Target, a phage protein: MEFKGTEGKWEIMMDGDEIKIIQADSLENGAGWRSYIAICEEVQCIEDANLIAAAPDLLEALQLLLKQSKNRTTTTYPEWYGAVNKGLAAIRKALGDK

Starting minibinder: SNIRVVVTFLITTKSPKAKRYIEKAAERFKERIEKKGITDDHEIQKLARKELKRLVKYWKDKGVKVPIELVLKYKPQ

Predicted complex (target, then binder):
């Protein structure tokens, strides 16, 4: 299963009072202009924004954990810990934790 | 093969003085891209950035500060 939307990681961009989700590292600035790849705009609170911005991380982690669950008899401990750590990192991002 | 998400774009400004001119120019540029059948997202991004800079230069040459934004979005073809 492969995600067919905007690829890569996402991040929050604060635009005055407006909260936007953009493709990570897509913001470019110049004299009198800026450019970015938008996922969504007018997010209503930072908590929703954190969850939305973590969606790619959460999807990747869930896919990896499910893969390791299907291969339970052949999955090594380093592979399991790697999948768990990716899941923990995705959850921290979703909840706005460091 | 899976259907590729294609890039669309909006070139705009919050400056009331320049808004109509910039939106008209952006729409005409979008029509040219569509008419030429350009669908490669890297090419579209490159051309949109070029048009953005042309509009920035137009207002700079008039001595008017007009902040202009290029917003790119991917959506299903």
């Amino acid at each position: 299963m492969e995600f067919k939307g905007t690829e890569g990681k996402w991040e929050i961009m604060m635009d005055g009072d407006e909260i936007k989700i953009i493709q990570a590292d897509s913001l470019e600035n110049g004299a009198g202009w800026r450019s970015y790849i938008a996922i969504c705009e007018e997010v209503q609170c930072i908590e929703d924004a954190n969850l939305i911005a973590a969606a790619p991380d959460l999807l990747e982690a869930l896919q990896l954990l499910l893969k390791q669950s299907k291969n339970r008899t052949t999955t090594t401990y380093p592979e399991w810990y790697g999948a768990v750590n990716k899941g923990l990192a995705a959850i921290r991002k979703a909840l706005g934790d460091k | 093969s899976n259907i590729r998400v294609v890039v669309t774009f909006l070139i705009t400004t919050k400056s009331p003085k320049a808004k109509r001119y910039i939106e008209k120019a952006a729409e005409r540029f979008k029509e040219r891209i569509e008419k030429k059948g350009i669908t490669d997202d890297h090419e579209i991004q490159k051309l949109a950035r070029k048009e953005l800079k042309r509009l920035v230069k137009y207002w700079k040459d008039k001595g008017v500060k007009v902040p202009i934004e290029l917003v790119l979005k991917y959506k299903p073809q």

All structures and effects here are computed rather than measured, and each outcome comes from comparing predicted interfaces.

## Round 1: K53Y

As a result of K53Y, predicted affinity holds about steady. Position 53 sits on the binder's second helix, where lysine lies against target W33, and tyrosine makes the same contact. An aromatic ring apparently offers this tryptophan little that the hydrocarbon stretch of lysine does not already supply. The starting sequence remains the working design.

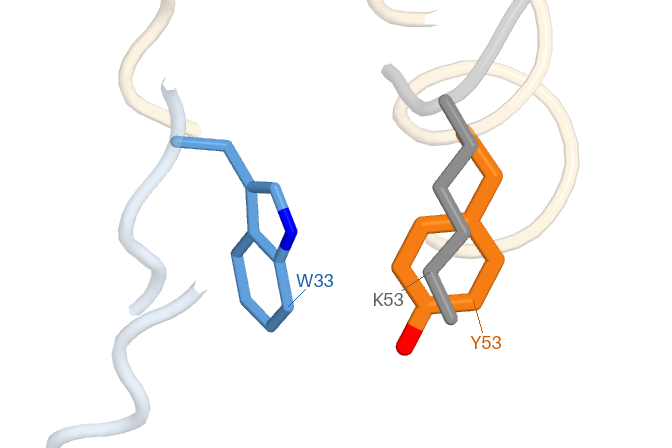
K53Y beside target W33, with the old side chain in gray, the new one in orange and the target in blue. Throughout, dashed lines are the polar contacts of just the one model drawn; the discussion ignores those that don't recur across predictions.

## Round 2: P67F

P67F renders the binder far stickier toward the target in the prediction. On the binder's second strand, P67 only grazes target G32, whereas phenylalanine lies across target G32, W33 and R34. Glycine has no side chain to shield its backbone, so the broad ring probably finds room to bury surface there. Removing proline may also help the strand keep a regular shape. P67F enters the working design.

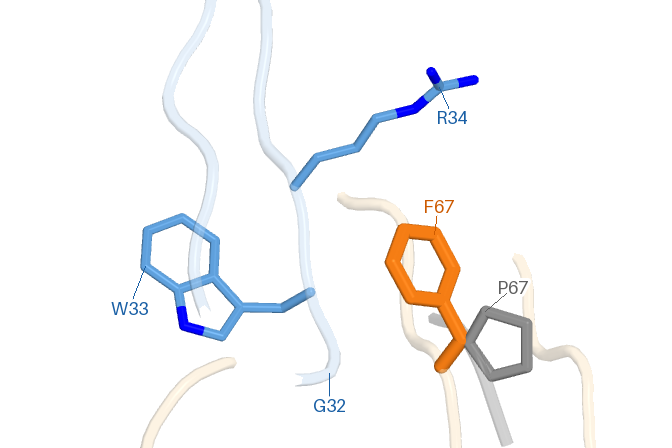
P67F with target G32, W33 and R34.

## Round 3: L52K+V66L

What L52K+V66L does is reduce predicted binding. On the second helix, K52 keeps leucine's contact with target W33 and adds a hydrogen bond to target S35. Binder loop residue 66 only brushes target G32, before and after. The contacts alone do not explain the loss. Partly burying a charge may cost more than the hydrogen bond returns, but neither mutation is tested alone. Both are dropped.

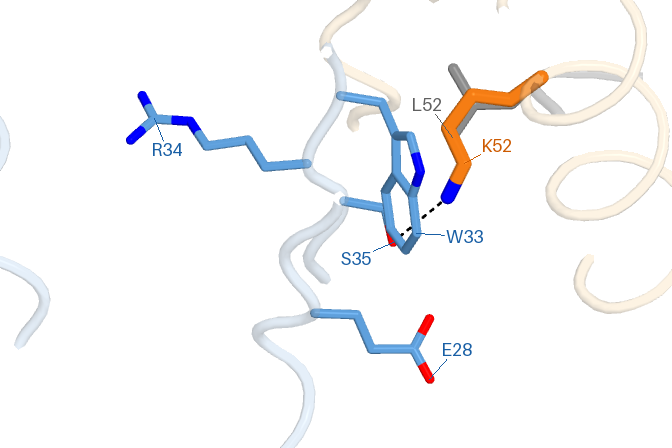
L52K with target E28, W33, R34 and S35.

## Round 4: F67D+I68D

With F67D+I68D, the binder is predicted to hold the target far more loosely. On the second strand, D67 gives up phenylalanine's packing, and D68 loses the backbone hydrogen bonds that I68 makes to target G32 and R34. The binder shifts: its L52, K53 and V56 leave target W33, although its R49 now meets that ring and its K73 rests against target E41.

Aspartate is charged and a poor strand former, so the pair plausibly undermines both packing and strand pairing. The working design stays as it is.

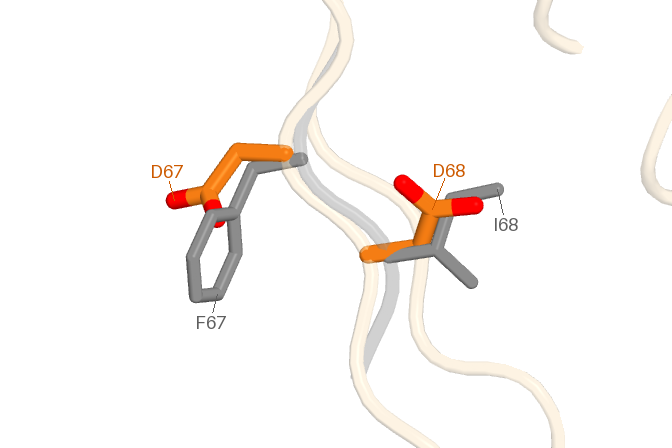
F67D+I68D, with the old binder laid onto the new pose and no target residue near enough to draw.

## Round 5: K53R+F67G

Once K53R+F67G is introduced, binding is expected to fall far below that of the working design. R53 still lies against target W33, but G67 merely skims target G32, where phenylalanine covers G32 through R34. New contacts from binder R49 to target W33 and from binder E69 to target K20 do not compensate. Given round 2, the missing ring is the likelier cause, though K53R may contribute. Neither mutation is kept.

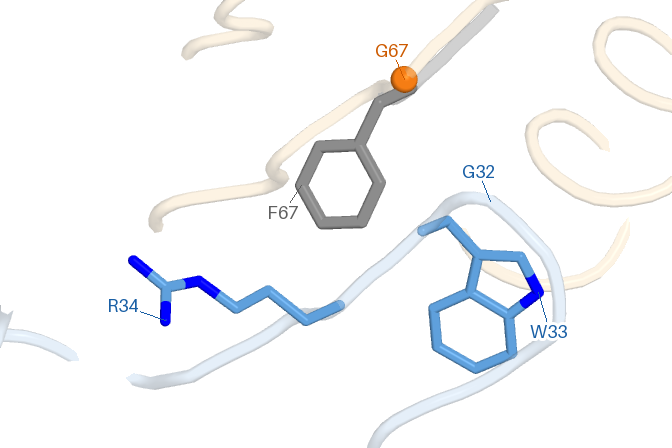
F67G with target G32, W33 and R34.

## Round 6: D41I+L52A

When you put D41I+L52A into the binder, predicted affinity rises. Both positions lie on the second helix. D41 has no lasting contact with the target, while I41 gains a hydrophobic partner in target I37, and the smaller A52 still reaches target W33. Binder Q45 now hydrogen bonds to target S35 and the backbone of target S26, and leans on target E28. Binder V56 loses touch with target W33.

The helix may be settling differently with a new anchor at one point and less bulk at another, but the credit cannot be divided. Both mutations join the working design.

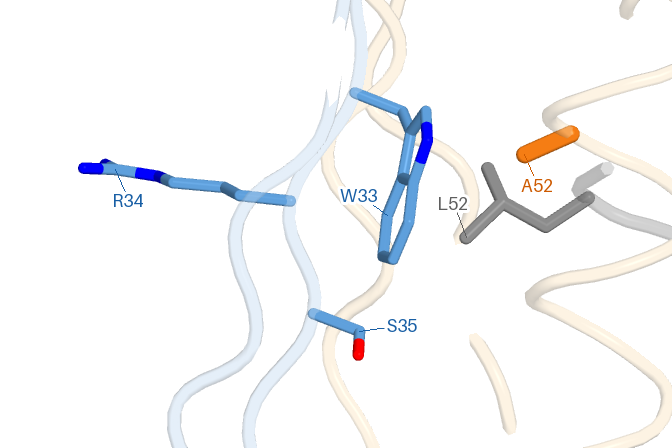
L52A with target W33, R34 and S35.

## Round 7: I3W+Y74Q

Following I3W+Y74Q, computed affinity is about the same. On the binder's first strand, residue 3 hardly reaches target K4, even as tryptophan. On the second strand, Y74 rests against target T6, while glutamine only brushes target G5 and T6. This suggests that the tyrosine contact is worth little, unless the mutations offset each other. Neither is carried forward.

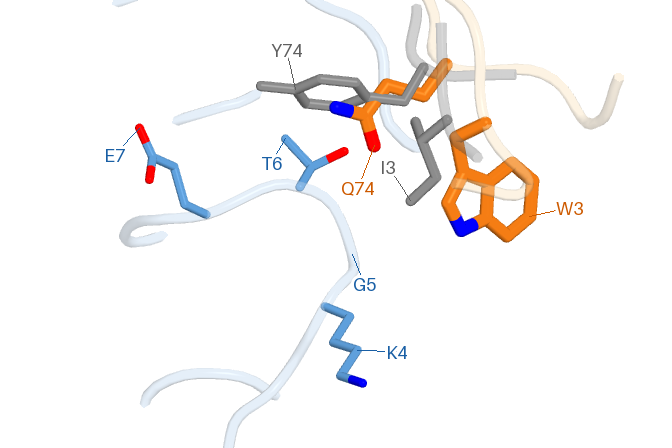
I3W+Y74Q with target K4, G5, T6 and E7.

## Round 8: I68P+L72Q

I68P+L72Q makes the modelled binder far less sticky toward the target. In the working design, I68 pairs backbone to backbone with target G32 and R34, while L72 pairs with target Y36 and A38 and packs against target I37. The variant cannot be placed reliably, so its contacts are unknown. Proline lacks the amide hydrogen used in strand pairing, and glutamine puts a polar group where a hydrophobic one fits; either could unsettle the strand. Both are discarded.

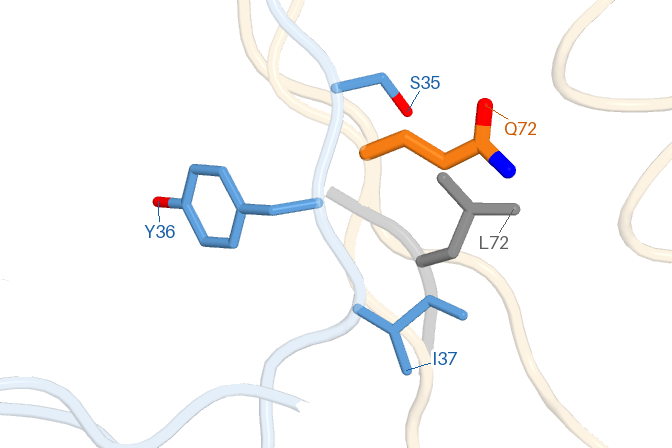
L72Q with target S35, Y36 and I37.

## Round 9: L70V

What L70V does, basically, is leave predicted binding as it is. In the middle of the second strand, valine preserves leucine's backbone hydrogen bonds to target R34 and Y36 and its packing against target S35. Those bonds need no particular side chain and valine suits strands, which probably explains the tolerance. The working design keeps L70.

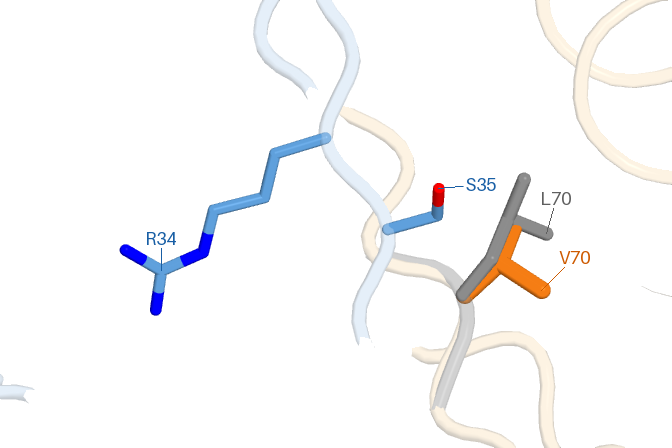
L70V with target R34 and S35.

## Round 10: K53R+V71A

As for K53R+V71A, the prediction is a looser hold on the target. R53 retains the contact with target W33, and A71, on the second strand, still touches target Y36, so no lost partner explains the decline. Alanine may cover less of the tyrosine ring than valine and support the strand less well, although an effect of arginine cannot be excluded. The pair is set aside.

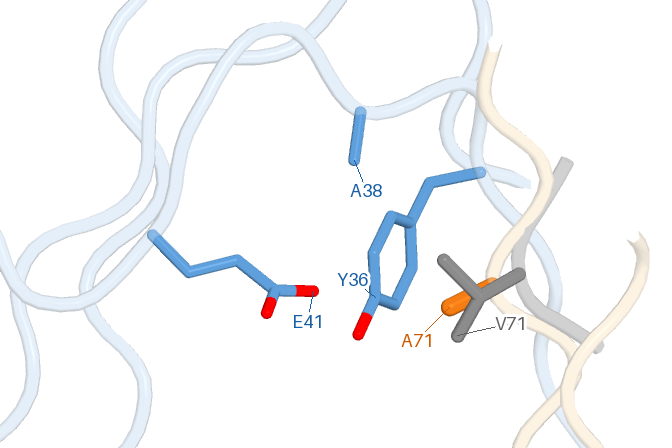
V71A with target Y36, A38 and E41.

## Round 11: E69D+K73Y

With E69D+K73Y in place, binding is expected to stay roughly level with the working design. On the second strand, E69 forms salt bridges with target K20 and R34 and a hydrogen bond with target Y36, but sits near the like charge of target D15. The shorter aspartate engages only target R34. Binder K73 packs against target A38 and pairs with target E41, while tyrosine just grazes A38.

Exposed salt bridges may be worth little here because water competes for the charges, or relief from repulsion may balance their loss. The working design retains E69 and K73.

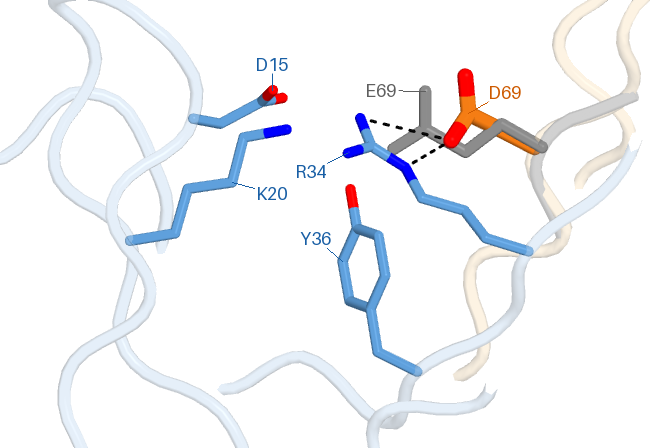
E69D with target D15, K20, R34 and Y36.

## Round 12: R49F

When you put R49F into the binder, modelled affinity falls. From the second helix, R49 packs against target E28 and W33 and forms a salt bridge with E28. Phenylalanine keeps only the tryptophan contact, and binder Q45 also stops leaning on target E28. Arginine seems to suit this spot because its long chain can lie against a ring while its charged tip meets an acid. R49 stays.

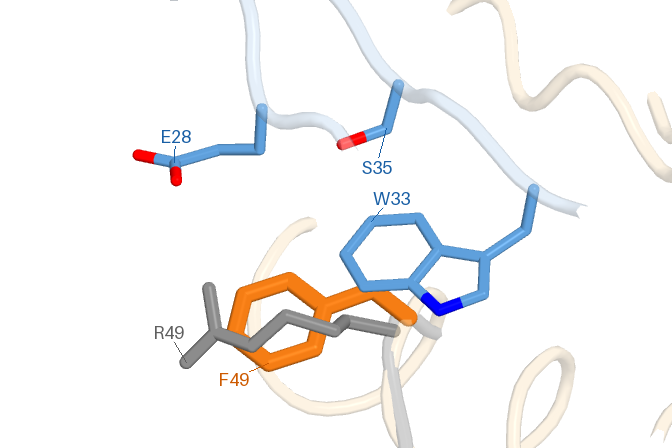
R49F with target E28, W33 and S35.

## Round 13: K53E+L70I

After K53E+L70I, predicted affinity essentially holds. E53 rests on target W33 despite the reversed charge, and I70 maintains the strand pairing and the contact with target S35. Binder Q45 and R49 lose their packing against target E28 at no evident net cost. Together with round 1, this suggests that position 53 has no strong need for a positive charge. The working design is unchanged.

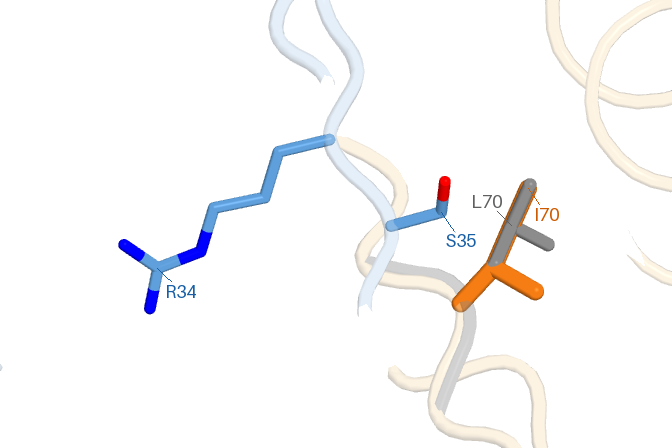
L70I with target R34 and S35.

## Round 14: Y74H

Y74H leaves the binder about as sticky as before in the prediction. Histidine keeps tyrosine's packing against target T6 and adds a hydrogen bond to it, while binder H42 gains a hydrogen bond to target Q23. These bonds may simply replace ones made with water, so an added contact need not be a net gain. The mutation is not retained.

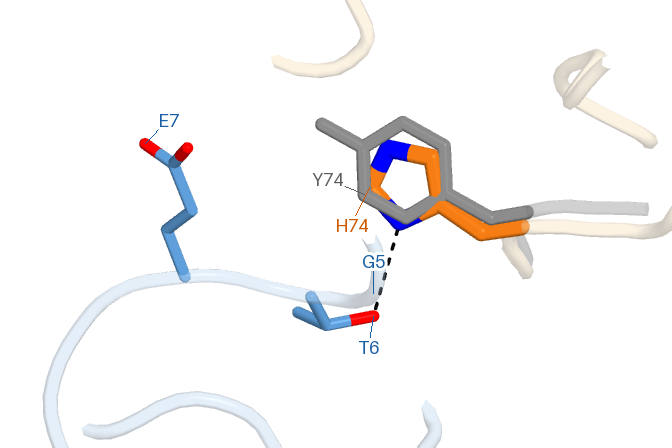
Y74H with target G5, T6 and E7.

## Round 15: I3H+Y74L

What I3H+Y74L does is boost predicted binding. H3, like isoleucine, hardly meets target K4, but L74 packs against target G5 as well as T6. The hydrogen bond from binder H42 to target Q23 appears again, though it brings no clear gain in round 14. A closer fit of leucine against the target loop is a plausible explanation, but Y74L is not tested alone. Both mutations enter the working design.

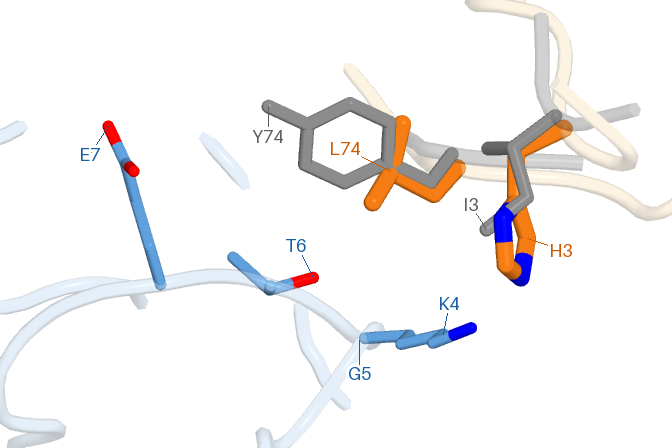
I3H+Y74L with target K4, G5, T6 and E7.

## Round 16: Q45Y+L72I

With Q45Y+L72I, the binder is predicted to grip the target more loosely. Y45 still hydrogen bonds to target S26 and S35 and touches target I37, but exchanges packing on target E28 for more contact with S35. I72 preserves leucine's contacts. Elsewhere, binder H42 loses target Q23 and binder A52 loses target W33. The bulky tyrosine may nudge the helix out of place, though isoleucine could share the blame. Neither is kept.

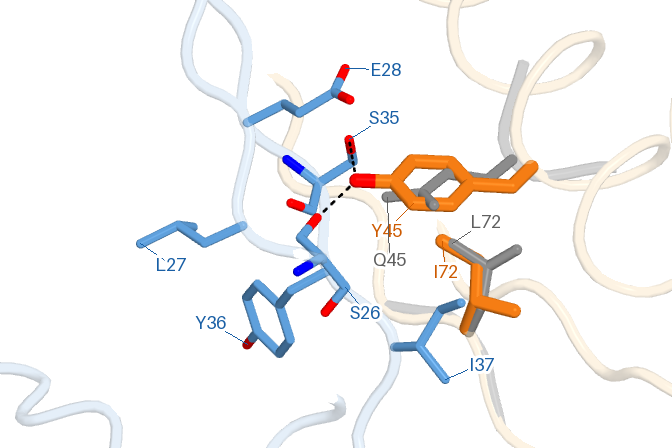
Q45Y+L72I with target S26, L27, E28, S35, Y36 and I37.

## Round 17: I68D+E69F

Once I68D+E69F is introduced, binding is expected to drop sharply relative to the working design. No dependable placement emerges, so only the old contacts can guide an explanation. Phenylalanine cannot reproduce the salt bridges from E69 to target K20 and R34, and aspartate may disturb the pairing with target G32 and R34, as suspected in round 4. Both mutations are rejected.

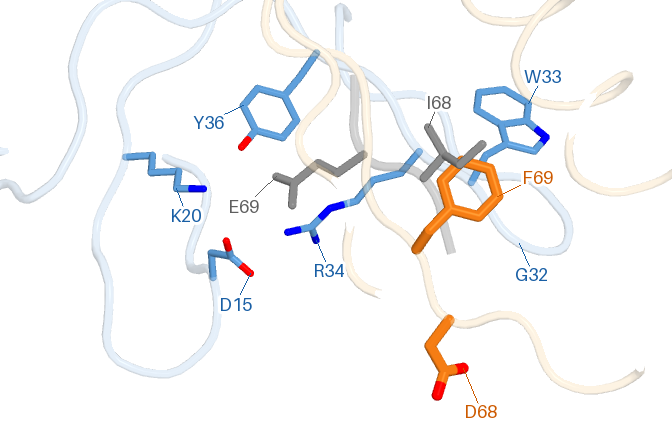
I68D+E69F laid onto the earlier design's pose, with target D15, K20, G32, W33, R34 and Y36.

## Round 18: V56P+L70Y

When you put V56P+L70Y into the binder, computed affinity falls. P56 keeps valine's contact with target G32 and adds target W33, while Y70 retains the backbone pairing and the packing against target S35. The contacts do not account for the result. Proline may distort the second helix, or tyrosine may crowd a site that accepts smaller aliphatic residues. The working design takes neither.

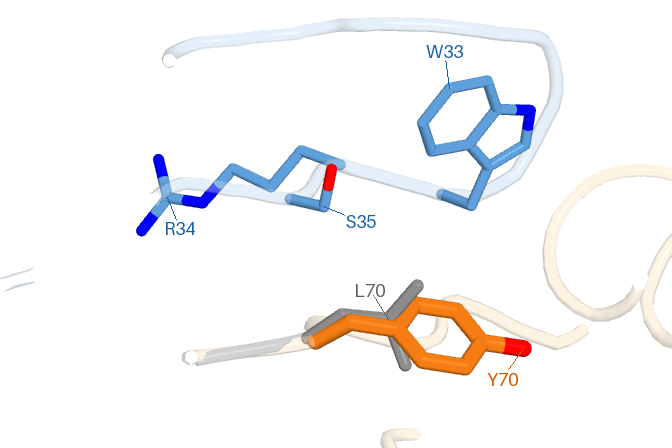
L70Y with target W33, R34 and S35.

## Round 19: T12S+L70I

As a result of T12S+L70I, predicted affinity scarcely changes. Residue 12, on the binder's first strand, makes no stable target contact in either form, and I70 again reproduces leucine's interactions. Binder L74 loses its packing against target G5 without a clear penalty, which cautions against crediting that contact alone for round 15. Neither mutation is adopted.

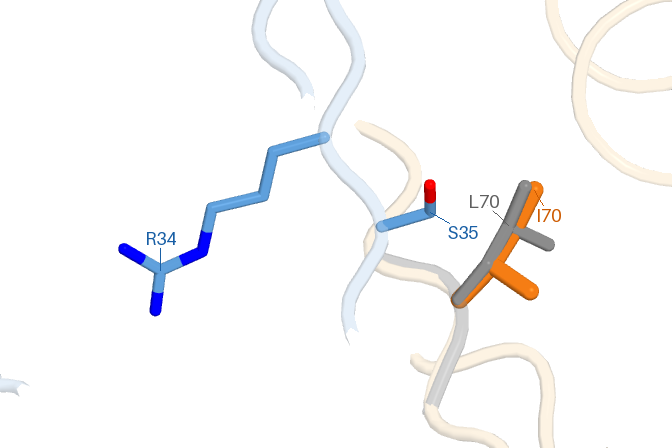
L70I beside target R34 and S35.

## The final design and what the target favors

The best design overall carries I3H+D41I+L52A+P67F+Y74L and is predicted to bind far better than the start, with a confidently modelled interface.

Final sequence: SNHRVVVTFLITTKSPKAKRYIEKAAERFKERIEKKGITDIHEIQKLARKEAKRLVKYWKDKGVKVFIELVLKLKPQ

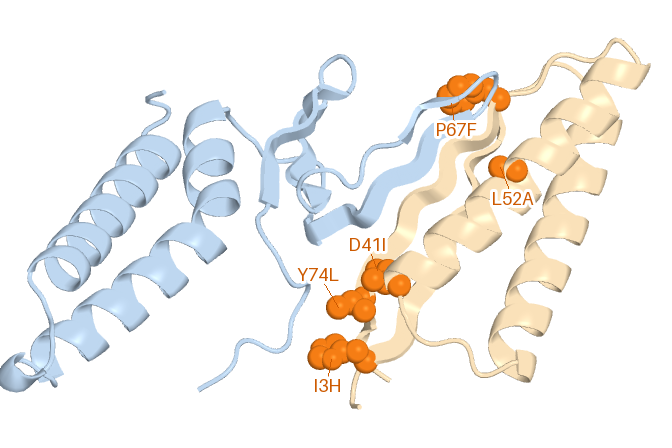
The final complex, with the target in pale blue, the binder in pale orange and side chains that differ from the start as orange spheres.

The predictions favor a binder strand whose residues 68, 70 and 72 pair with the target backbone from G32 to A38. Aliphatic side chains suit these positions, with leucine, valine and isoleucine all tolerated at 70. Phenylalanine at binder position 67, covering target G32 through R34, gives the clearest single gain. Valine at 71 against target Y36 and leucine at 74 against the target's G5–T6 loop also appear favorable, on the evidence of paired mutations.

On the binder's helix, the predictions favor arginine at 49, spanning target E28 and W33, and the combination of isoleucine at 41 with a small alanine at 52. Glutamine at 45 supplies hydrogen bonds to target S26 and S35. Binder position 53 accepts varied side chains, and the salt bridges at 69 and 73 seem partly dispensable.

The changes to avoid are those that strip the ring from binder position 67 or put aspartate or proline at 68, since every such variant fares far worse, though each carries a second mutation. Phenylalanine at 49 lowers predicted affinity by itself. Lysine at 52, proline at 56, alanine at 71, phenylalanine at 69, glutamine at 72 and tyrosine at 45 or 70 also deserve caution, as the predictions disfavor the pairs that contain them.